Designing a minibinder for an FkbM methyltransferase domain protein

The target is a methyltransferase FkbM domain-containing protein from Roseobacteraceae. The site spans its positively charged N-terminal helices and nearby patches from later in the chain.

Target sequence: MKRRLRQFKSSAKATARFMRQSSLTRAQVRDALRLLTPYDTGHPLVRIGDPGDGGYLLPDDLDGLVGSYSPGVSDVLTFDLDIMNRGVPTFMADASVDGLAQGHPLAHFDKLFLGGKTGGDVISLDDWVARHGPDTGDLLLQMDIEGAEYETLHHASDATLERFRVVVVEFHSFNRITEPEIFPLYSEVLEKLHRHFAVVHLHPNNCLPPVNVAGIRLPPVFEATFLRRDRVSDATPRKNFPHELDSRNVADTKDFTMPRFWSG

The 80-residue starting binder: MKYIVTVIILKVVTPSGKTLYFMKYPDDDRYLRIEKEEAEEWMAGIDFEKDEGAYSETWIDEDGNEVTFYAFEKEVDEDD

Backbone model:
């Protein structure tokens, strides 16, 4: 018993002298995580896109969207095809490819990366929305840009974010929220999203194993679905995870569920 | 649902006399700061000399900090 506990001393001894410089508290990290608490918002969830990676659960409140923004282009476009087949013009961006793998009359492609500030081969969210119009009406955002989410959302204006009725973000490297130099950026982004949106769904990406963060076993990569607060008709905490329409992202990798911290 | 976890708390007393507390579970990615009152609550009722599920040790590090390592078992709810 005591011998087993003593084994953790060596690691603690190696790191203890460096920890006194950090002001980041366990409570601060856990409070930031609570900003992603999911709610039942009065809309049933539907799956847009095929099962597996690249499909997402959205609130069934998709009528009247006037545009969809999907930065990050993959070989799998079934999400964007489902949206375009509803009659929604869809704008995609990726500087690493020369074009879309499939054509569609409503598909638009920019050879740019979505990021924080416009310059070079990068466009900000504000400038990208302004480039394409329309200037009014509700938009959809599906963001899976491999870690650029935080800088992109940090620089996005409140006015631009309010244009989006529904936002899907696939967060990457989320476990870095415990790093004192990273926490301010992550917490500010979560606070900004919280001001504009309620979270309606969380789904882990099983591409990486869970990491323990402040006593919570959470995915480093996960999908979050947001609904703008004016669309919320009933906000009760959600407790039923996983959803019956959820599908693991990587078929040949062990699956896992979102932590009870968010479901309980 | 309740289960037993190992909790690690570090008490760091700087050369200037400032006292700081840090906590993690063994599998957590890093230590995070906690307030003194929270540390005392976690360690309440534990006899680090007698309890088989508790261990402590104190040392002085290279910067002159007095570090006390506390490791102990605690019953928690699933979301703690």
């Amino acid at each position: 018993m005591k011998r087993r506990l003593r084994q953790f001393k060596s690691s603690a001894k190696a790191t203890a002298r460096f920890m006194r410089q950090s002001s980041l508290t366990r409570a601060q990290v856990r409070d930031a995580l609570r900003l992603l608490t999911p709610y039942d918002t009065g809309h049933p969830l539907v799956r847009i896109g095929d099962p597996g990676d690249g499909g997402y659960l959205l609130p069934d409140d998709l009528d009247g969207l006037v545009g969809s923004y999907s930065p990050g282009v993959s070989d799998v476009l079934t999400f964007d095809l489902d949206i375009m087949n509803r009659g929604v013009p869809t704008f995609m961006a990726d500087a690493s490819v020369d074009g879309l793998a499939q054509g569609h009359p409503l598909a638009h492609f920019d050879k740019l990366f979505l990021g924080g500030k416009t310059g070079g081969d990068v466009i900000s969210l504000d400038d990208w929305v302004a480039r394409h119009g329309p200037d009014t009406g509700d938009l959809l955002l599906q963001m899976d840009i491999e870690g650029a989410e935080y800088e992109t959302l940090h620089h996005a204006s409140d006015a631009t974010l309010e244009r989006f009725r529904v936002v899907v973000v696939e967060f990457h490297s989320f476990n870095r929220i415990t790093e004192p130099e990273i926490f301010p950026l992550y917490s500010e982004v979560l606070e900004k999203l919280h001001r504009h949106f309620a979270v309606v769904h969380l789904h882990p990406n099983n591409c990486l194993p869970p990491v323990n963060v402040a006593g919570i076993r959470l995915p480093p990569v996960f999908e979050a679905t947001f609904l703008r607060r004016d669309r919320v008709s009933d906000a009760t905490p959600r407790k039923n995870f996983p959803h019956e329409l959820d599908s693991r992202n990587v078929a040949d990798t062990k699956d896992f569920t979102m932590p009870r911290f968010w479901s309980g | 649902m309740k289960y037993i976890v190992t909790v690690i708390i570090l008490k760091v007393v700087t050369p200037s006399g400032k006292t700081l507390y840090f906590m993690k579970y063994p599998d957590d990615d890093r230590y995070l700061r906690i307030e003194k009152e929270e540390a005392e609550e976690w360690m309440a009722g534990i006899d680090f000399e007698k309890d088989e599920g508790a261990y402590s040790e104190t040392w002085i590090d290279e910067d002159g900090n007095e570090v006390t390592f506390y490791a102990f078992e605690k019953e928690v709810d699933e979301d703690d």

All structures and binding effects here are computed, not measured. Each step mutates the binder and compares the variant with the current lead, initially the starting design.

Problem: Does Y25M/F72W outperform the current lead in predicted binding?

Solution: No, it underperforms. The binder's strand residue Y25 rests against target G215, whereas methionine finds no stable partner, and binder D28 loses its hydrogen bond to that glycine. Position 72 only grazes target L5 either way. A flat ring may cover the glycine backbone better than a flexible chain does.

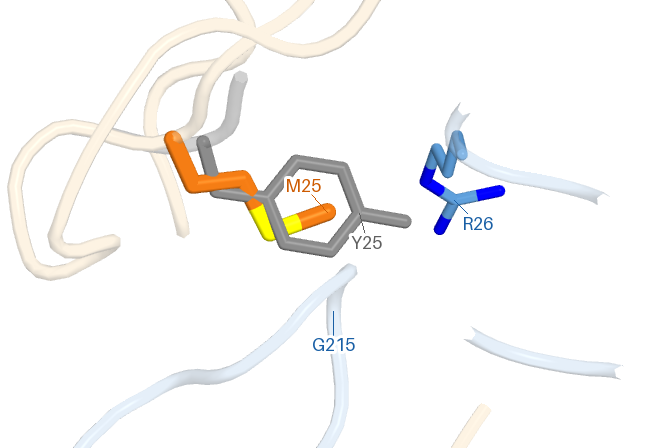
Y25M near target R26 and G215, with the old side chain gray, the new one orange and target residues blue. Each close-up shows one of several predicted models, with close polar atoms joined by dashes; some don't hold up in repeat predictions, and the text doesn't count them.

Problem: What happens to predicted binding with D28I/D29Y?

Solution: It drops sharply. In the current lead, these binder loop aspartates hydrogen-bond to the target, D28 to the G215 backbone and D29 to T178. The variant cannot be placed reliably, so its contacts are unknown. Trading small acids for bulky, less polar groups may disrupt the loop's fit.

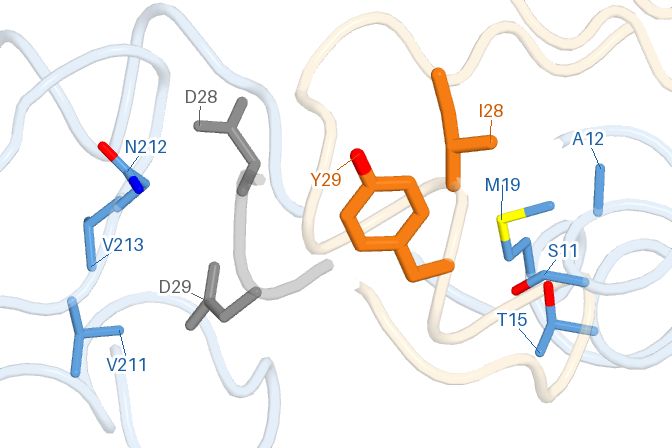
D28I/D29Y laid onto the earlier design's pose, near target M19, V211, N212 and V213.

Problem: Does D28E/R30L raise, lower or preserve predicted binding?

Solution: It preserves it, and the current lead stays. The longer binder E28 reaches target N212 and hydrogen-bonds to the backbone of A214 instead of G215. Binder L30 touches target E179 but gives up arginine's hydrogen bond to T178. Nearby, binder D27 gains polar contacts while D29 loses some, so the changes may cancel.

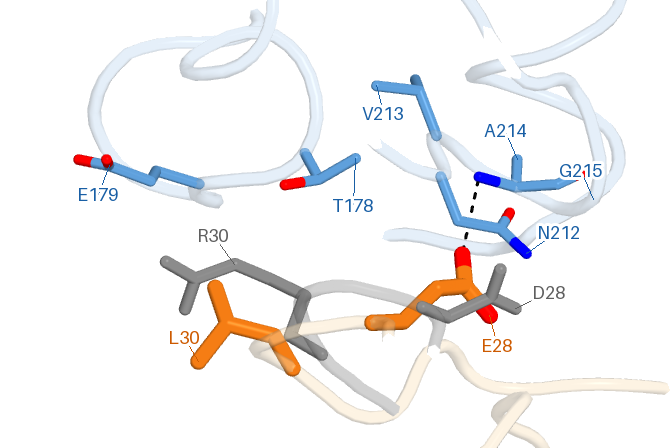
D28E/R30L beside target T178, E179 and N212 through G215.

Problem: Which direction does predicted binding move with R30E/R33E?

Solution: Steeply downward. Binder R30 originally hydrogen-bonds to target T178, while binder R33 lies against target T25 and pairs its backbone with L24 and R26. No trustworthy placement emerges for the variant. Reversing both charges in an already acidic loop could unsettle it or repel target E179.

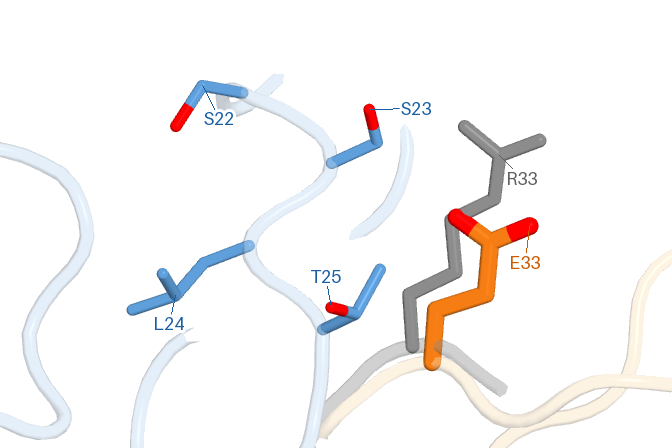
R33E beside target S22, S23, L24 and T25.

Problem: Suppose someone swaps in D28E/D63E. Is that a predicted upgrade?

Solution: Yes, a large one, and this becomes the current lead. Binder E28 now hydrogen-bonds to the backbones of both target A214 and G215, and binder D27 gains a bond to target N212. In another binder loop, E63 keeps the salt bridge to target R20, though it now only leans on R17. Glutamate's extra reach may help, but D28E brings no net gain alongside R30L, so neither mutation earns sole credit.

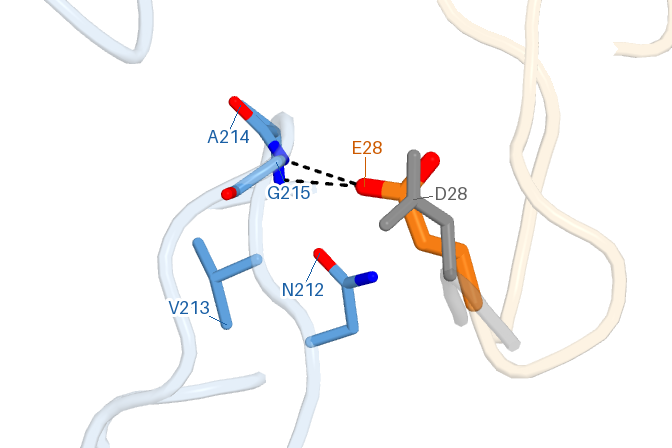
D28E beside target N212, V213, A214 and G215.

Problem: With I34V/E49S, is the binder expected to hold the target any differently?

Solution: Not really, so the current lead stands. In the binder's loops, valine at 34 still meets target R26 despite being one carbon smaller, and position 49 only brushes target K2 before and after. Both positions seem to tolerate some trimming.

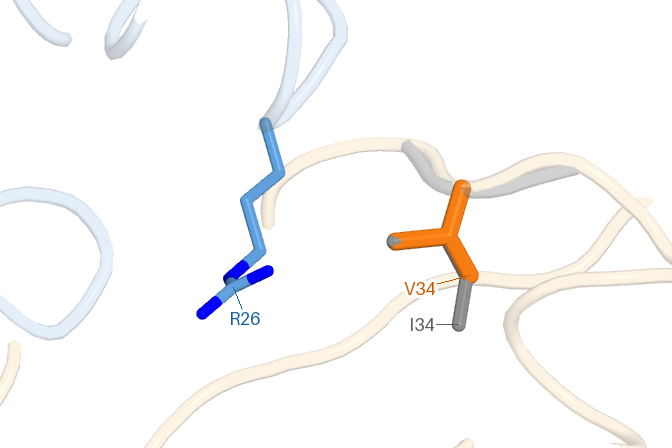
I34V beside target R26.

Problem: Is it correct to say that E63Q/D79E beats the current lead in modelled binding?

Solution: No, it is on par and is not kept. Neutral binder Q63 still leans on target R17 but loses the salt bridge to R20. Binder tail position 79 stays at the fringe, near target R260. The charge at 63 therefore looks dispensable, perhaps because an exposed salt bridge competes with water.

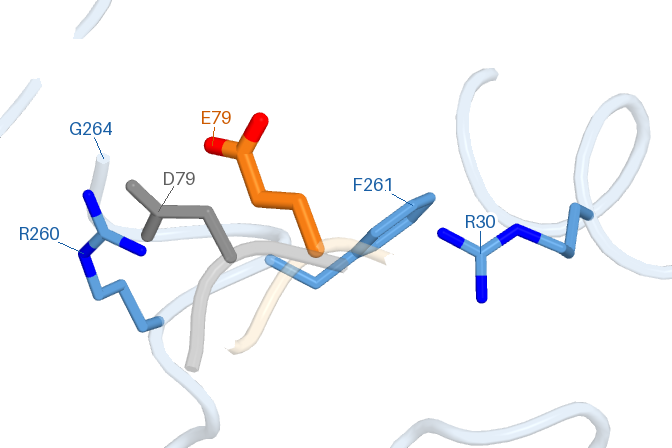
D79E near target R30, R260, F261 and G264.

Problem: What happens to computed binding with E28F/D77E?

Solution: It falls a long way. Binder F28 touches target V211, but its ring cannot replace glutamate's hydrogen bonds to the A214 and G215 backbone. Binder D27 also lets go of target N212, and strand position 77 loses a marginal contact with target R260. As with the isoleucine variant, a nonpolar residue at 28 is a likely culprit.

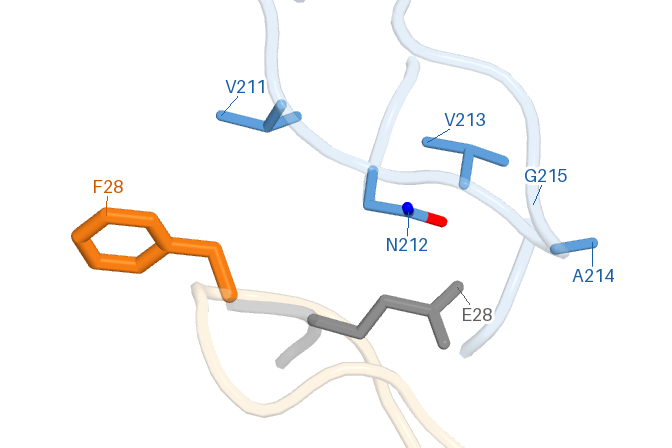
E28F beside target V211 through G215.

Problem: Is M23D/D79E predicted to raise, lower or preserve binding?

Solution: It lowers it greatly. Binder strand residue M23 lies against target R26; aspartate keeps that contact and adds a salt bridge and a backbone hydrogen bond. Binder E79 settles against target F261. These contacts do not explain the loss. Since D79E is tolerated alongside E63Q, suspicion falls on M23D, whose charge may be costly to bury.

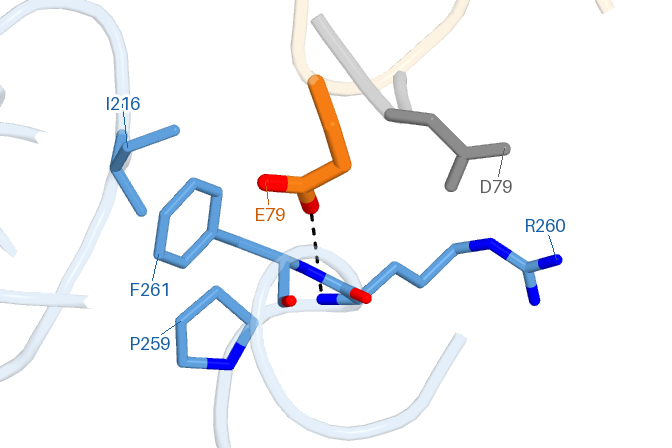
D79E near target I216, P259, R260 and F261.

Problem: Which way does modelled binding move with R30Y/E38V?

Solution: Far downward. Binder position 30 shifts from target T178 and E179 to E179 and P180, while binder D27 and L32 lose contacts. On the binder's helix, valine cannot replace the salt bridge from E38 to target R26. Either the lost charge pair or the altered loop could be responsible.

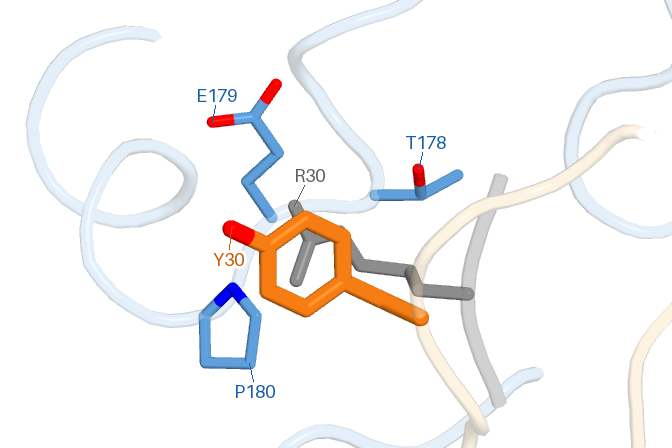
R30Y beside target T178, E179 and P180.

Problem: Would Y25W/P26E be an upgrade for predicted binding?

Solution: Yes, and it becomes the current lead. The broader ring of binder W25 covers target N212 as well as G215. In the adjoining binder loop, E26 keeps proline's contact with target F8 and adds a salt bridge to R4. Both mutations extend the interface, and their contributions cannot be separated.

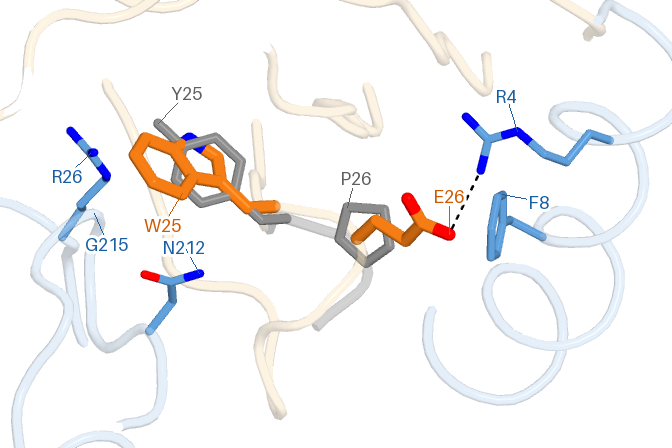
Y25W/P26E with target R4, F8, R26, N212 and G215.

Problem: If we swap in L32V/F69R, does the predicted hold on the target change?

Solution: Yes, it loosens severely. Binder loop residue L32 nestles among target L24, R26, V29, T178 and A214, but the shorter valine reaches only R26 and T178. Binder strand residue F69 spans target F8, K9 and A12, whereas arginine retains only F8 and brings positive charge to a positive helix. The binder shifts position, plausibly because both hydrophobic anchors are weakened.

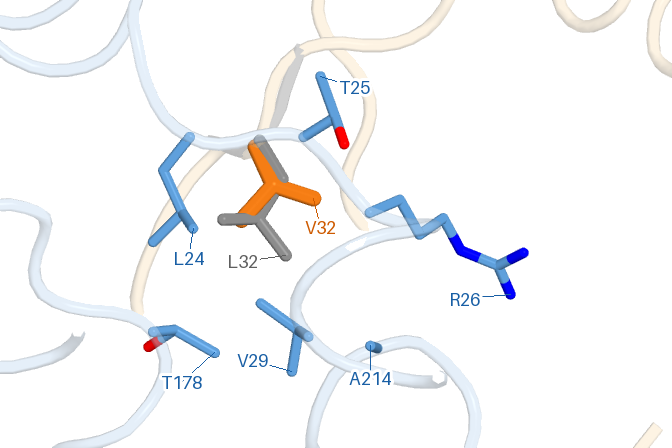
L32V among target L24, T25, R26, V29, T178 and A214.

Problem: Does M23Y/E49D outperform the current lead in computed binding?

Solution: No, it underperforms badly. Binder Y23 adds a hydrogen bond to target R26, while position 49 remains barely in reach of target K2. However, binder W25 loses target N212, and E28 loses its bond to G215. The bulky ring may displace these neighbours. Together with M23D, this suggests that methionine's flexible, nonpolar fit matters more than an extra polar bond.

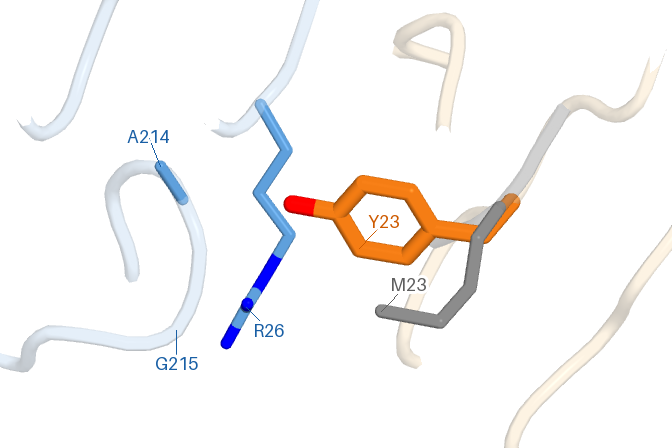
M23Y near target R26, A214 and G215.

Problem: What is expected to happen to binding with E49S/E52K?

Solution: It likely stays put, and so does the current lead. Before and after, binder loop position 49 skims target K2, and 52 skims M1 and K2. Even a charge reversal seems to matter little at this edge.

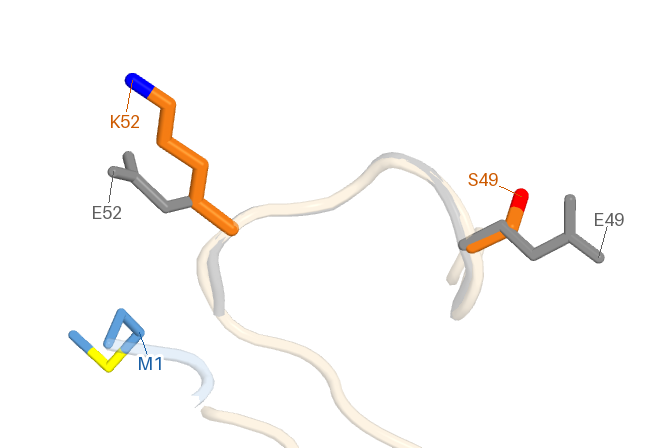
E49S/E52K near target M1.

Problem: Does W25H/W59F raise, lower or preserve modelled binding?

Solution: It lowers it. Binder H25 hydrogen-bonds to target N212 but no longer covers G215, and binder E28 loses its bond to that glycine. On a binder strand, F59 keeps tryptophan's contacts with target K9 and K13 and adds A12, which binder F69 loses. The result echoes the Y25M variant in pointing to a large ring at 25, though W59F may contribute.

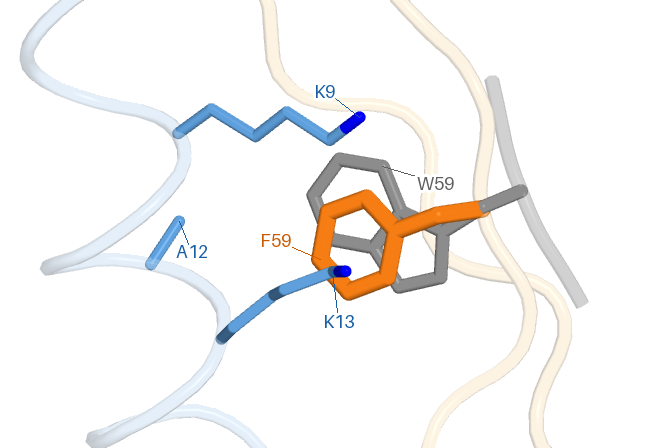
W59F beside target K9, A12 and K13.

The best design carries Y25W/P26E/D28E/D63E. It is predicted to bind far better than the start, with a confidently modelled interface.

Final sequence: MKYIVTVIILKVVTPSGKTLYFMKWEDEDRYLRIEKEEAEEWMAGIDFEKDEGAYSETWIDEEGNEVTFYAFEKEVDEDD

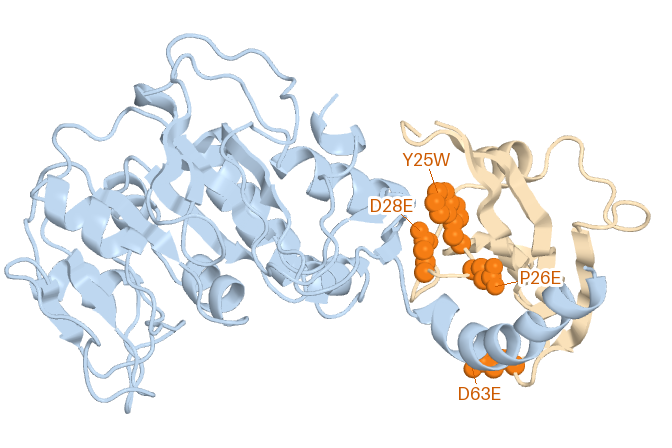
The final complex, with the target pale blue, the binder pale orange and side chains that differ from the start as orange spheres.

What does this target want from a binder? Because the mutations come in pairs, the lessons for single positions are inferences. The predictions favor hydrophobic anchors: binder F69 against the target helix at F8, K9 and A12, a full-length leucine at 32 between target L24, V29, T178 and A214, and methionine at 23 against target R26. At the target's N212 to G215 segment, they favor a large aromatic at binder 25 and a glutamate at 28 that can accept backbone hydrogen bonds.

Around these anchors, the favored design meets the target's positive charges with acids, pairing binder E26 with target R4, E38 with R26 and E57 with K9. Binder positions 34, 49, 52, 63 and 79 appear more forgiving. The predictions argue against nonpolar residues at binder 28, aspartate or tyrosine at 23, reversing both charges at 30 and 33, and giving up the anchors at 32 and 69. An added hydrogen bond or salt bridge is no guarantee of better predicted binding.